Redesigning an antibody Fv against an Lrp/AsnC family regulator

The target, an Lrp/AsnC family transcriptional regulator from the TACK group: METGYILFSLKPGQKKDFILRIRKVKHVKEARLVLGNWDAIAKVEAEDVKELEKVFFNNIDKIPGLASSRLYIKACPRTRK

The starting antibody Fv: VH: QVQLVQSGAEVKKPGSSVKVSCKASGGLSPFDTISWVRQAPGQGLEWMGWILPVFDITNYAQKFQGRVIITADESSNTAYMELNSLKSEDTAVYYCAKNGEFKDSDDDDVYIDVMDIWGQGTMVTVSS VL: DIVLTQTPLSLPVSLGDQASISCRSSQSLEDSDGNTLLHWYLQKPGQSPKLLIYKVSDRASGVPDRFSGSGSGTDFTLKISRVEAEDLGVYFCSQSLSSKVITFGAGTKLELK

Modelled complex:
């Protein structure tokens, strides 16, 4: 099980529609609007890094209203026994 | 309820460095941002920079660029601010502060980059 | 950087007075979604600053309703309907429109007299 976080910058007026859409994506476990450096942050979980990248590029990066996004994957040591 | 507890007061010589710690007793979420703000005696507040601790993403005020290093250790829920090449004008109380989560008009949770929770402050005195 | 200008820098009051503090921004603090990112902090003597009001007019938890914020664009006001002793201290306005550079006003000292 791998965890990733996505930082979003959104086009003007798109925050509410975007947050509703991102929350419907199966692998998205949590999403919040931010007023500040970023416009939104989402937590994603998947079986492996390849699945995280698939969800990001196929489902999330294509959501309307997105200006930019960055996927951060948690380092392996944080998931070790 | 998160509390921010800072390391104790320090007295430093010019040219040295100081590293102040800031521990979040309730833990840090991936959405938490820790800012560092200083206040010289009798003066106002001066923002130094912030860190998003889970990601180790930082941003620094231009005045401190090259002298300040803000880091975090997520496993200990602790952020650090290191200020190098200290001068007498760096004598100040140094605060850490965390952003907050609030409800908007649609009852959605929203993070706002305000300084909602503040540490107790750390006095750093730079004396020749 | 966005400059915040507070007036007055010192505000002598008697307990029970109404107090009004102004903060003027060098540019609009409204983001592209209509949020205005102007905030107020109170620092009591010997204490850390404490968030008082965020987004112009929203009171932080535990802040009494005698505190009210108003304004738009570049001009903002904090009002205290009846000053109490625990309200004395320094009030700072702050902006976080772009969190890359957070700035503060110089502060307004609310003091007896």
């Amino acid at each position: 099980m791998e965890t990733g976080y996505i930082l979003f910058s959104l086009k003007p007026g798109q925050k509410k529609d975007f947050i509703l859409r991102i929350r419907k994506v199966k692998h998205v476990k949590e999403a919040r609007l931010v007023l500040g450096n970023w416009d939104a942050i989402a937590k994603v979980e998947a079986e492996d890094v390849k699945e995280l990248e698939k969800v990001f590029f196929n489902n999330i990066d294509k959501i309307p209203g997105l200006a930019s996004s960055r996927l951060y994957i948690k380092a392996c040591p944080r998931t070790r026994k | 309820q998160v509390q921010l507890v800072q390391s104790g007061a320090e007295v430093k010589k010019p040219g040295s460095s100081v590293k102040v710690s800031c521990k979040a007793s309730g833990g840090l979420s991936p959405f938490d941002t820790i800012s560092w703000v200083r206040q010289a005696p009798g003066q106002g507040l001066e923002w130094m920079g912030w860190i998003l601790p889970v990601f180790d993403i930082t941003n620094y005020a231009q005045k401190f660029q090259g002298r300040v290093i803000i880091t975090a250790d997520e496993s200990s829920n602790t952020a650090y601010m290191e200020l190098n090449s200290l001068k007498s004008e760096d004598t100040a109380v140094y605060y850490c502060a965390k952003n907050g989560e609030f409800k908007d008009s649609d009852d959605d949770d929203v993070y706002i980059d305000v300084m909602d929770i503040w540490g107790q402050g750390t006095m750093v005195t730079v004396s020749s | 950087d966005i400059v915040l200008t507070q007036t007055p820098l010192s505000l002598p009051v008697s307990l029970g007075d109404q107090a009004s503090i102004s903060c003027r921004s060098s540019q609009s603090l409204e983001d592209s979604d209509g949020n205005t990112l102007l905030h107020w902090y109170l620092q009591k003597p010997g204490q850390s600053p404490k968030l008082l009001i965020y987004k112009v007019s929203d009171r932080a938890s535990g802040v009494p309703d005698r505190f009210s914020g108003s304004g738009s664009g570049t001009d903002f006001t904090l009002k205290i309907s009846r000053v109490e002793a625990e309200d004395l201290g320094v009030y700072f306005c702050s902006q976080s429109l772009s969190s890359k550079v957070i700035t503060f006003g110089a502060g307004t000292k609310l003091e007896l007299k």

The site combined a strand surface, including target Tyr5, Leu7 and Arg32 through Leu35, with neighbouring loops and the basic helical residues Lys15, Lys16 and Arg23. The antibody's third heavy-chain loop paired backbone to backbone with target Leu33 and Leu35. Residues labelled heavy-chain or light-chain are the binder's, numbered sequentially along each chain.

All structures and outcomes here were predicted by a model, and none was checked by experiment. Each design was built on, and compared with, the best so far, the incumbent.

1. The first design combined heavy-chain Ile57Phe and Asp113Glu. Ile57 had rested on target Tyr72, while Asp113 had touched target Gly36 and hydrogen-bonded to the backbone of Leu35 and Asn37. Predicted binding strength shrank. The model could not place the variant reliably, so neither enlargement could be blamed alone.

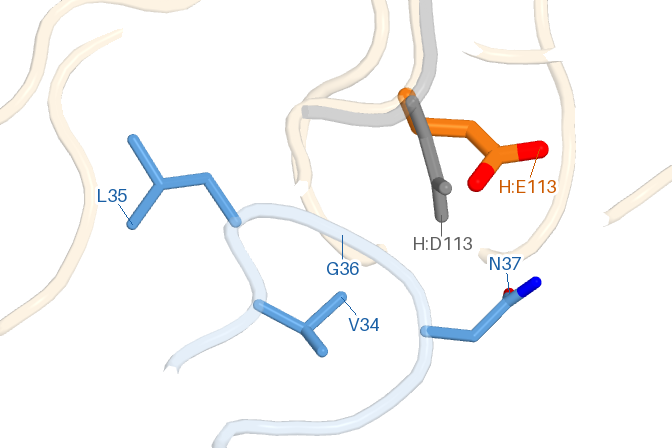
Heavy-chain Asp113Glu near target Val34 through Asn37, overlaid on the earlier pose, with the old side chain gray, the new one orange and the target blue. Throughout, dashed lines are the polar contacts of just the one model drawn; the text goes by what most predictions agree on, which may be fewer bonds.

2. Heavy-chain Asp106Pro replaced a residue that formed a salt bridge with target Lys16. Carrying it, the binder was predicted to bind worse than the incumbent. Proline made no lasting contact, and light-chain Ser99 lost its hydrogen bond to target Asn37 and its contact with Gly36. The missing charge or a stiffer loop could have been responsible.

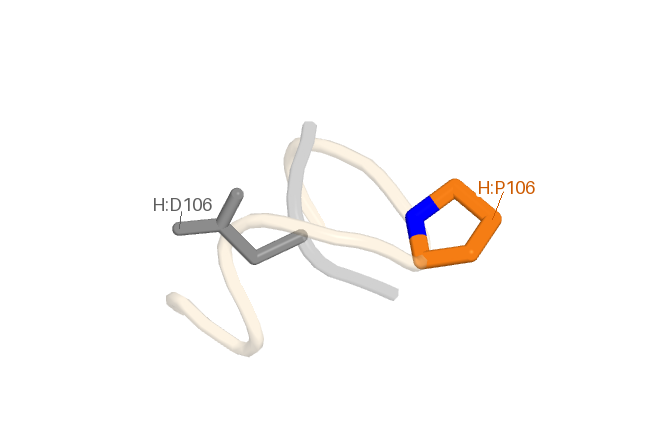
Heavy-chain Asp106Pro, with the old binder overlaid on the new pose and no target residue near enough to draw.

3. Next came heavy-chain Asp106Glu and Asp109Trp, where the aspartates had met target Lys16 and Arg32, respectively. By the model's account, the pair likely had little effect on binding. Glu106 kept the salt bridge and Trp109 lay against Arg32, apparently preserving both roles. Heavy-chain Phe31 gained target Tyr5, while heavy-chain Asp108 lost its bridge to Lys16.

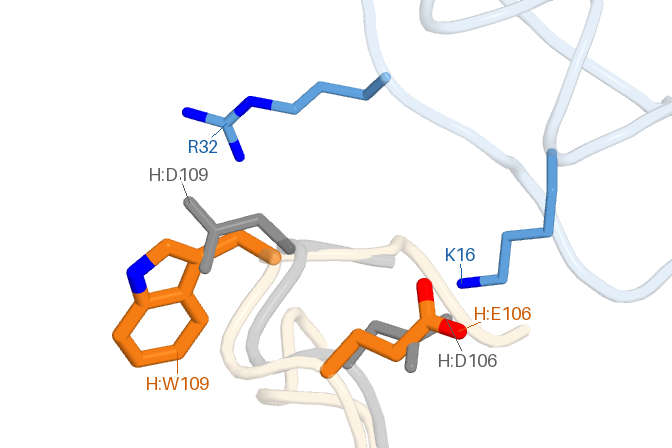
Heavy-chain Asp106Glu and Asp109Trp with target Lys16 and Arg32.

4. Heavy-chain Ile57Leu was paired with Tyr111Glu. Ile57 had touched target Tyr72; Tyr111 had packed against target Arg32 and Val34, its backbone bonded to Leu33 and Leu35. The modelled interaction was essentially unaffected. Glu111 kept those contacts and added a salt bridge to Arg32, Leu57 only grazed target Leu7 and Arg70, and heavy-chain Glu74 lost its bridge to target Lys74. Gains and losses may have cancelled.

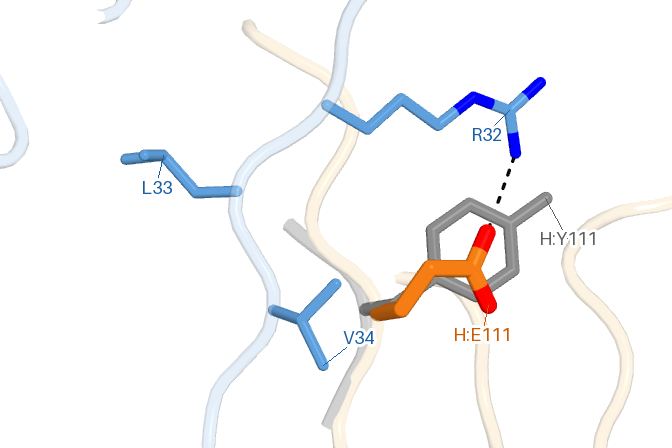
Heavy-chain Tyr111Glu with target Arg32, Leu33 and Val34.

5. Light-chain Ser99Ala removed the hydroxyl from a residue that touched target Gly36 and Asn37 and hydrogen-bonded to the Asn37 backbone. Predicted binding strength persisted. Alanine retained only the Gly36 contact, suggesting that the hydrogen bond contributed little.

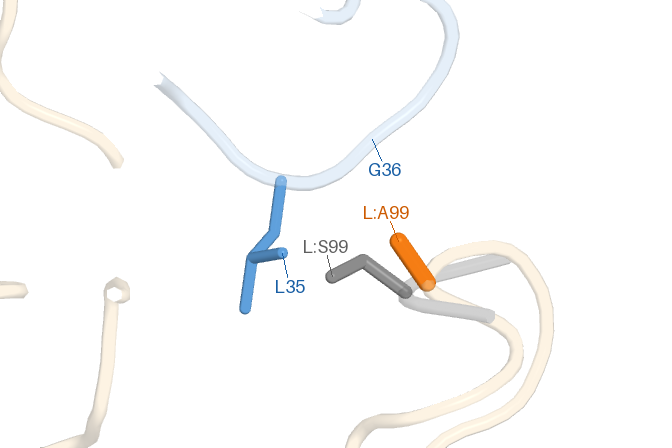
Light-chain Ser99Ala near target Leu35 and Gly36, with the old binder overlaid on the new pose.

6. Heavy-chain Tyr111Ile exchanged the ring against target Arg32 and Val34 for a branched aliphatic side chain. With it, the binder was predicted to bind better, and this design became the incumbent. Isoleucine kept the same packing partners and backbone bonds, and heavy-chain Leu52 gained target Trp38. Branching at the beta carbon suits an extended backbone and may have helped, though the contacts alone did not explain the gain.

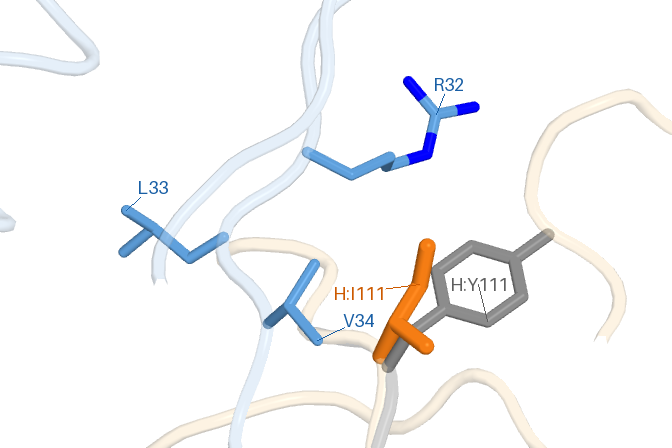
Heavy-chain Tyr111Ile with target Arg32, Leu33 and Val34.

7. Heavy-chain Glu101Trp and Asp109Trp came together. Glu101 had formed a salt bridge with target Arg32, while Asp109 now only brushed Arg32 and Leu33. According to the model, the pair likely enhanced binding, and both were carried forward. Both tryptophans packed against Arg32, heavy-chain Asp108 gained bridges to target Arg23 and Arg32, and heavy-chain Phe31 reached target Lys43. Aromatic rings suit arginine's flat, charged head, and Asp108 may have taken over its charge pairing. Neither replacement was tried alone.

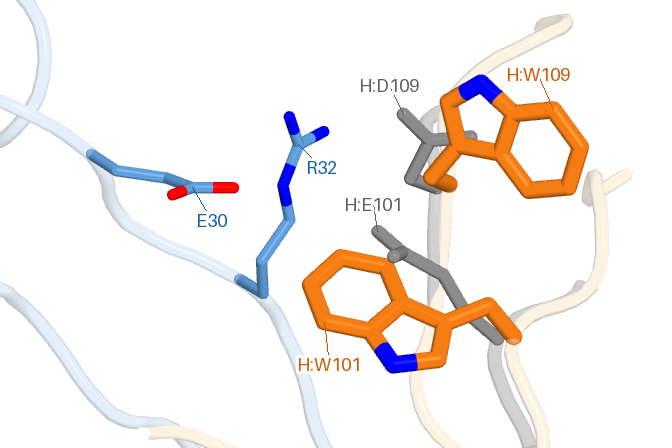
Heavy-chain Glu101Trp and Asp109Trp with target Glu30 and Arg32.

8. Heavy-chain Asp106Thr and Ile111Trp altered both the salt bridge to target Lys16 and the packing against target Arg32 and Val34. The predicted interaction suffered badly. No dependable pose emerged, leaving the lost charge and the added bulk as possible causes that could not be separated.

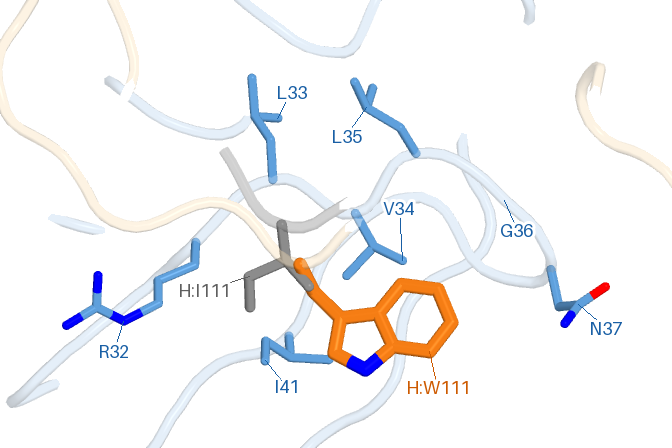
Heavy-chain Ile111Trp with target Arg32 through Asn37 and Ile41.

9. Heavy-chain Asp106Asn and Ile111Glu changed the same two residues, the partners of target Lys16 and of Arg32 and Val34. Predicted binding strength shrank sharply, and the pose was again uncertain. Glu111 had been tolerated in design 4, which cast suspicion on the lost charge at 106. However, the surrounding loop had changed since then, and glutamate now displaced a more favorable residue.

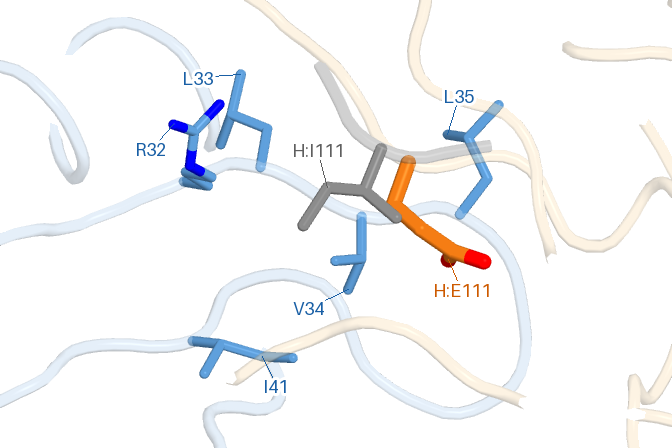
Heavy-chain Ile111Glu with target Arg32 through Leu35 and Ile41.

10. Heavy-chain Phe31Tyr was combined with light-chain Asp31Leu. The phenylalanine had nestled among target Tyr5, Glu30, Arg32, Ile41, Ala42 and Lys43, whereas the aspartate only skimmed target Leu35. This binder was expected to bind worse than the incumbent. Tyrosine hydrogen-bonded to Glu30 but kept packing only there and on Ile41, while leucine grazed target Lys15 and Leu35. Heavy-chain Val54 lost target Tyr5, heavy-chain Phe55 lost target Leu7, and light-chain Asp33 lost its bond to target Gly13. The hydroxyl may have displaced the ring, although the leucine could also have contributed.

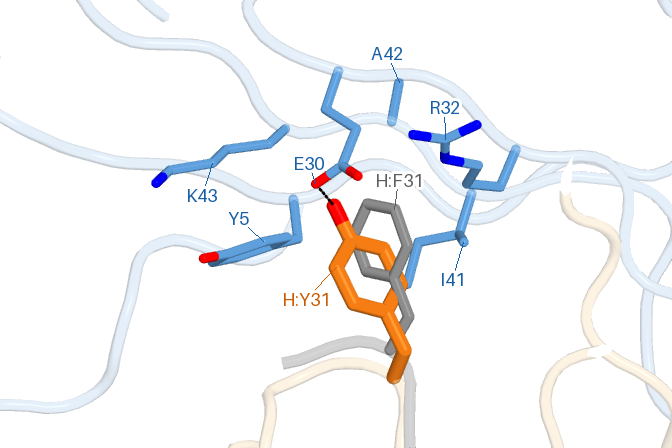
Heavy-chain Phe31Tyr with target Tyr5, Glu30, Arg32, Ile41, Ala42 and Lys43.

11. Light-chain Asn35Phe enlarged a residue lying against target Leu35. The model indicated that it likely left binding unchanged. Phenylalanine kept that contact, while light-chain Lys55 lost it. Light-chain Asp31 gained a bridge to target Lys15, and light-chain Asp33 a bond to the backbone of target Gln14. The contacts seemed reshuffled without net benefit.

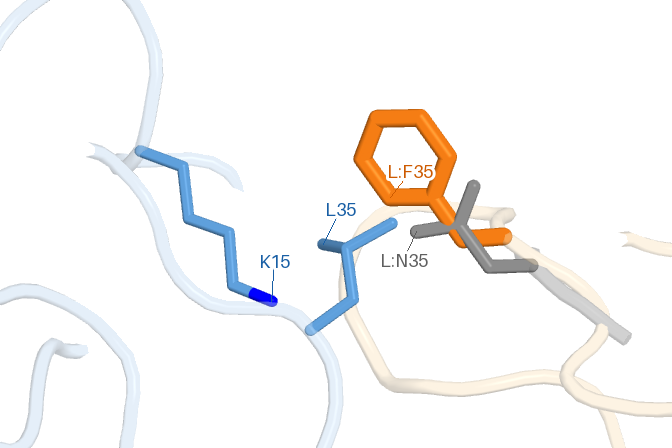
Light-chain Asn35Phe with target Lys15 and Leu35.

12. Heavy-chain Asp108Arg reversed the charge of a residue bridging target Arg23 and Arg32. The computed interaction suffered severely. Both bridges vanished and the new arginine sat near Arg23, so repulsion probably compounded the loss. Heavy-chain Asp104 also lost its bridge to target Lys16, and heavy-chain Phe31 its contact with target Lys43.

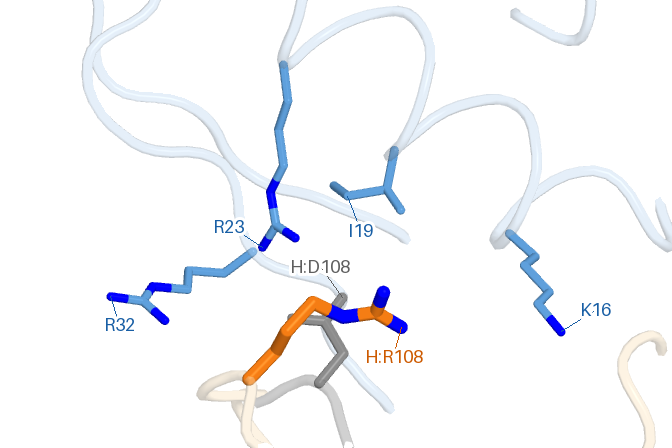
Heavy-chain Asp108Arg with target Lys16, Ile19, Arg23 and Arg32.

13. Heavy-chain Ile111Val trimmed one carbon from the side chain against target Arg32 and Val34. Predicted binding strength fell. Valine kept the backbone bonds and Val34 but no longer reached Arg32, and heavy-chain Phe31 lost target Tyr5, Ala42 and Lys43. Since valine is also beta-branched, branching alone was apparently insufficient, and reach mattered too.

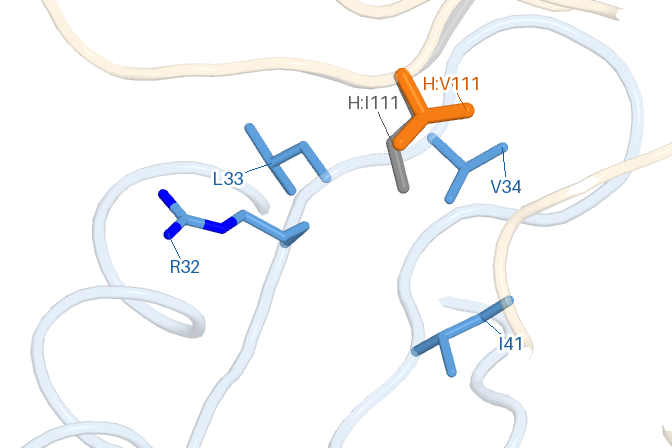
Heavy-chain Ile111Val with target Arg32, Leu33, Val34 and Ile41.

14. Heavy-chain Ile57Leu returned, this time alone, replacing the isoleucine on target Tyr72. Carrying it, the binder was predicted to bind better than the incumbent, and it took that place. Leucine left Tyr72 and made only glancing contact with target Leu7 and Trp38, which did not explain the improvement. In design 4, its partner replacement or the different background may have masked a benefit.

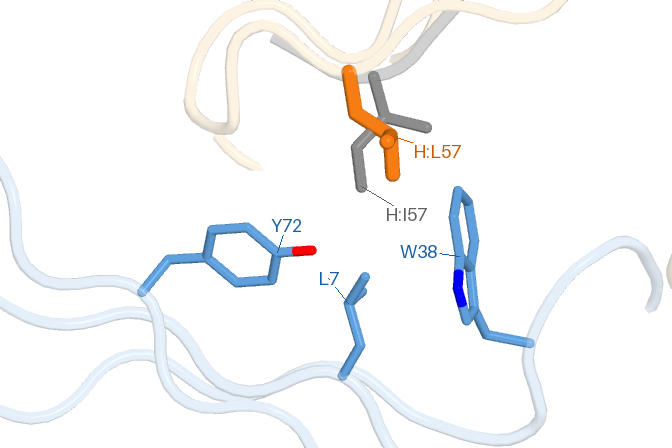
Heavy-chain Ile57Leu with target Leu7, Trp38 and Tyr72.

15. Heavy-chain Phe55Trp enlarged a ring that sat against target Tyr5, Ile6, Leu7, Ile41 and Tyr72. From what the model showed, it likely diminished binding. Tryptophan kept four of these partners but lost Ile41, suggesting that the larger ring could not settle as deeply.

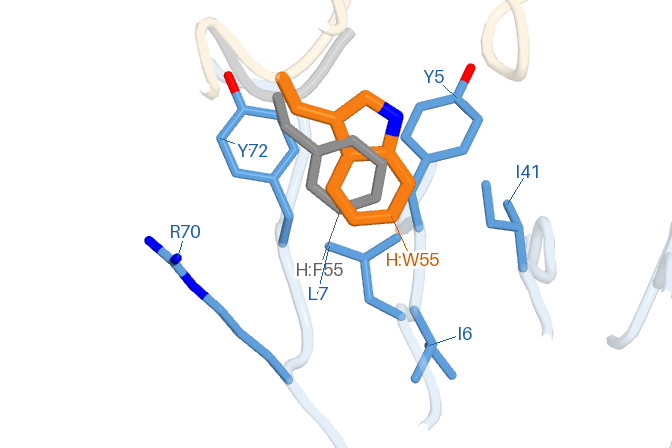
Heavy-chain Phe55Trp with target Tyr5, Ile6, Leu7, Ile41, Arg70 and Tyr72.

Design 14 was the best overall, carrying heavy-chain Ile57Leu, Glu101Trp, Asp109Trp and Tyr111Ile. It had a confidently modelled interface and was predicted to bind far better than the start.

Its sequence: VH: QVQLVQSGAEVKKPGSSVKVSCKASGGLSPFDTISWVRQAPGQGLEWMGWILPVFDLTNYAQKFQGRVIITADESSNTAYMELNSLKSEDTAVYYCAKNGWFKDSDDDWVIIDVMDIWGQGTMVTVSS VL: DIVLTQTPLSLPVSLGDQASISCRSSQSLEDSDGNTLLHWYLQKPGQSPKLLIYKVSDRASGVPDRFSGSGSGTDFTLKISRVEAEDLGVYFCSQSLSSKVITFGAGTKLELK

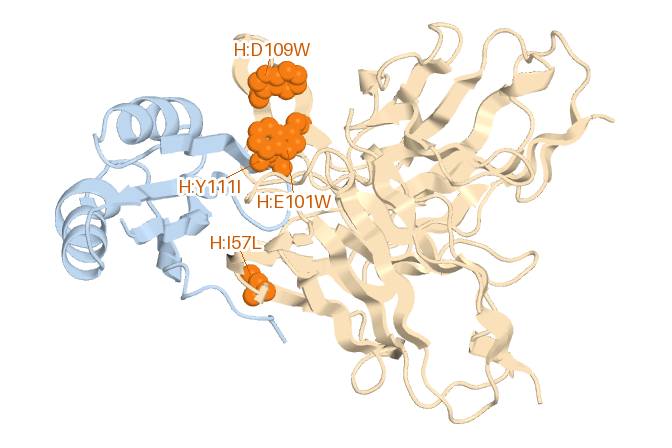
The final complex, with the target pale blue, the binder pale orange and side chains that differ from the start as orange spheres.

For this target, the predictions favored keeping the backbone pairing of heavy-chain 111 and 113 with target Leu33 and Leu35, with isoleucine at 111 reaching both Arg32 and Val34. They favored phenylalanines at heavy-chain 31 and 55 on the surface around target Tyr5 and Ile41, and leucine at heavy-chain 57. Tryptophans at heavy-chain 101 and 109 helped as a pair, though only Trp101 still packed on target Arg32 in the final model.

The target's basic residues were best met by acids: heavy-chain Asp104 and Asp106 for Lys16, heavy-chain Asp108 for Arg23 and Arg32, and light-chain Asp33 for Lys15. Light-chain 35 and 99 tolerated the replacements tried. The predictions argued against a positive charge at heavy-chain 108, a shorter side chain at 111 and a larger ring at 55. Every design lacking an acid at heavy-chain 106 also fared worse, although only proline was tried there alone.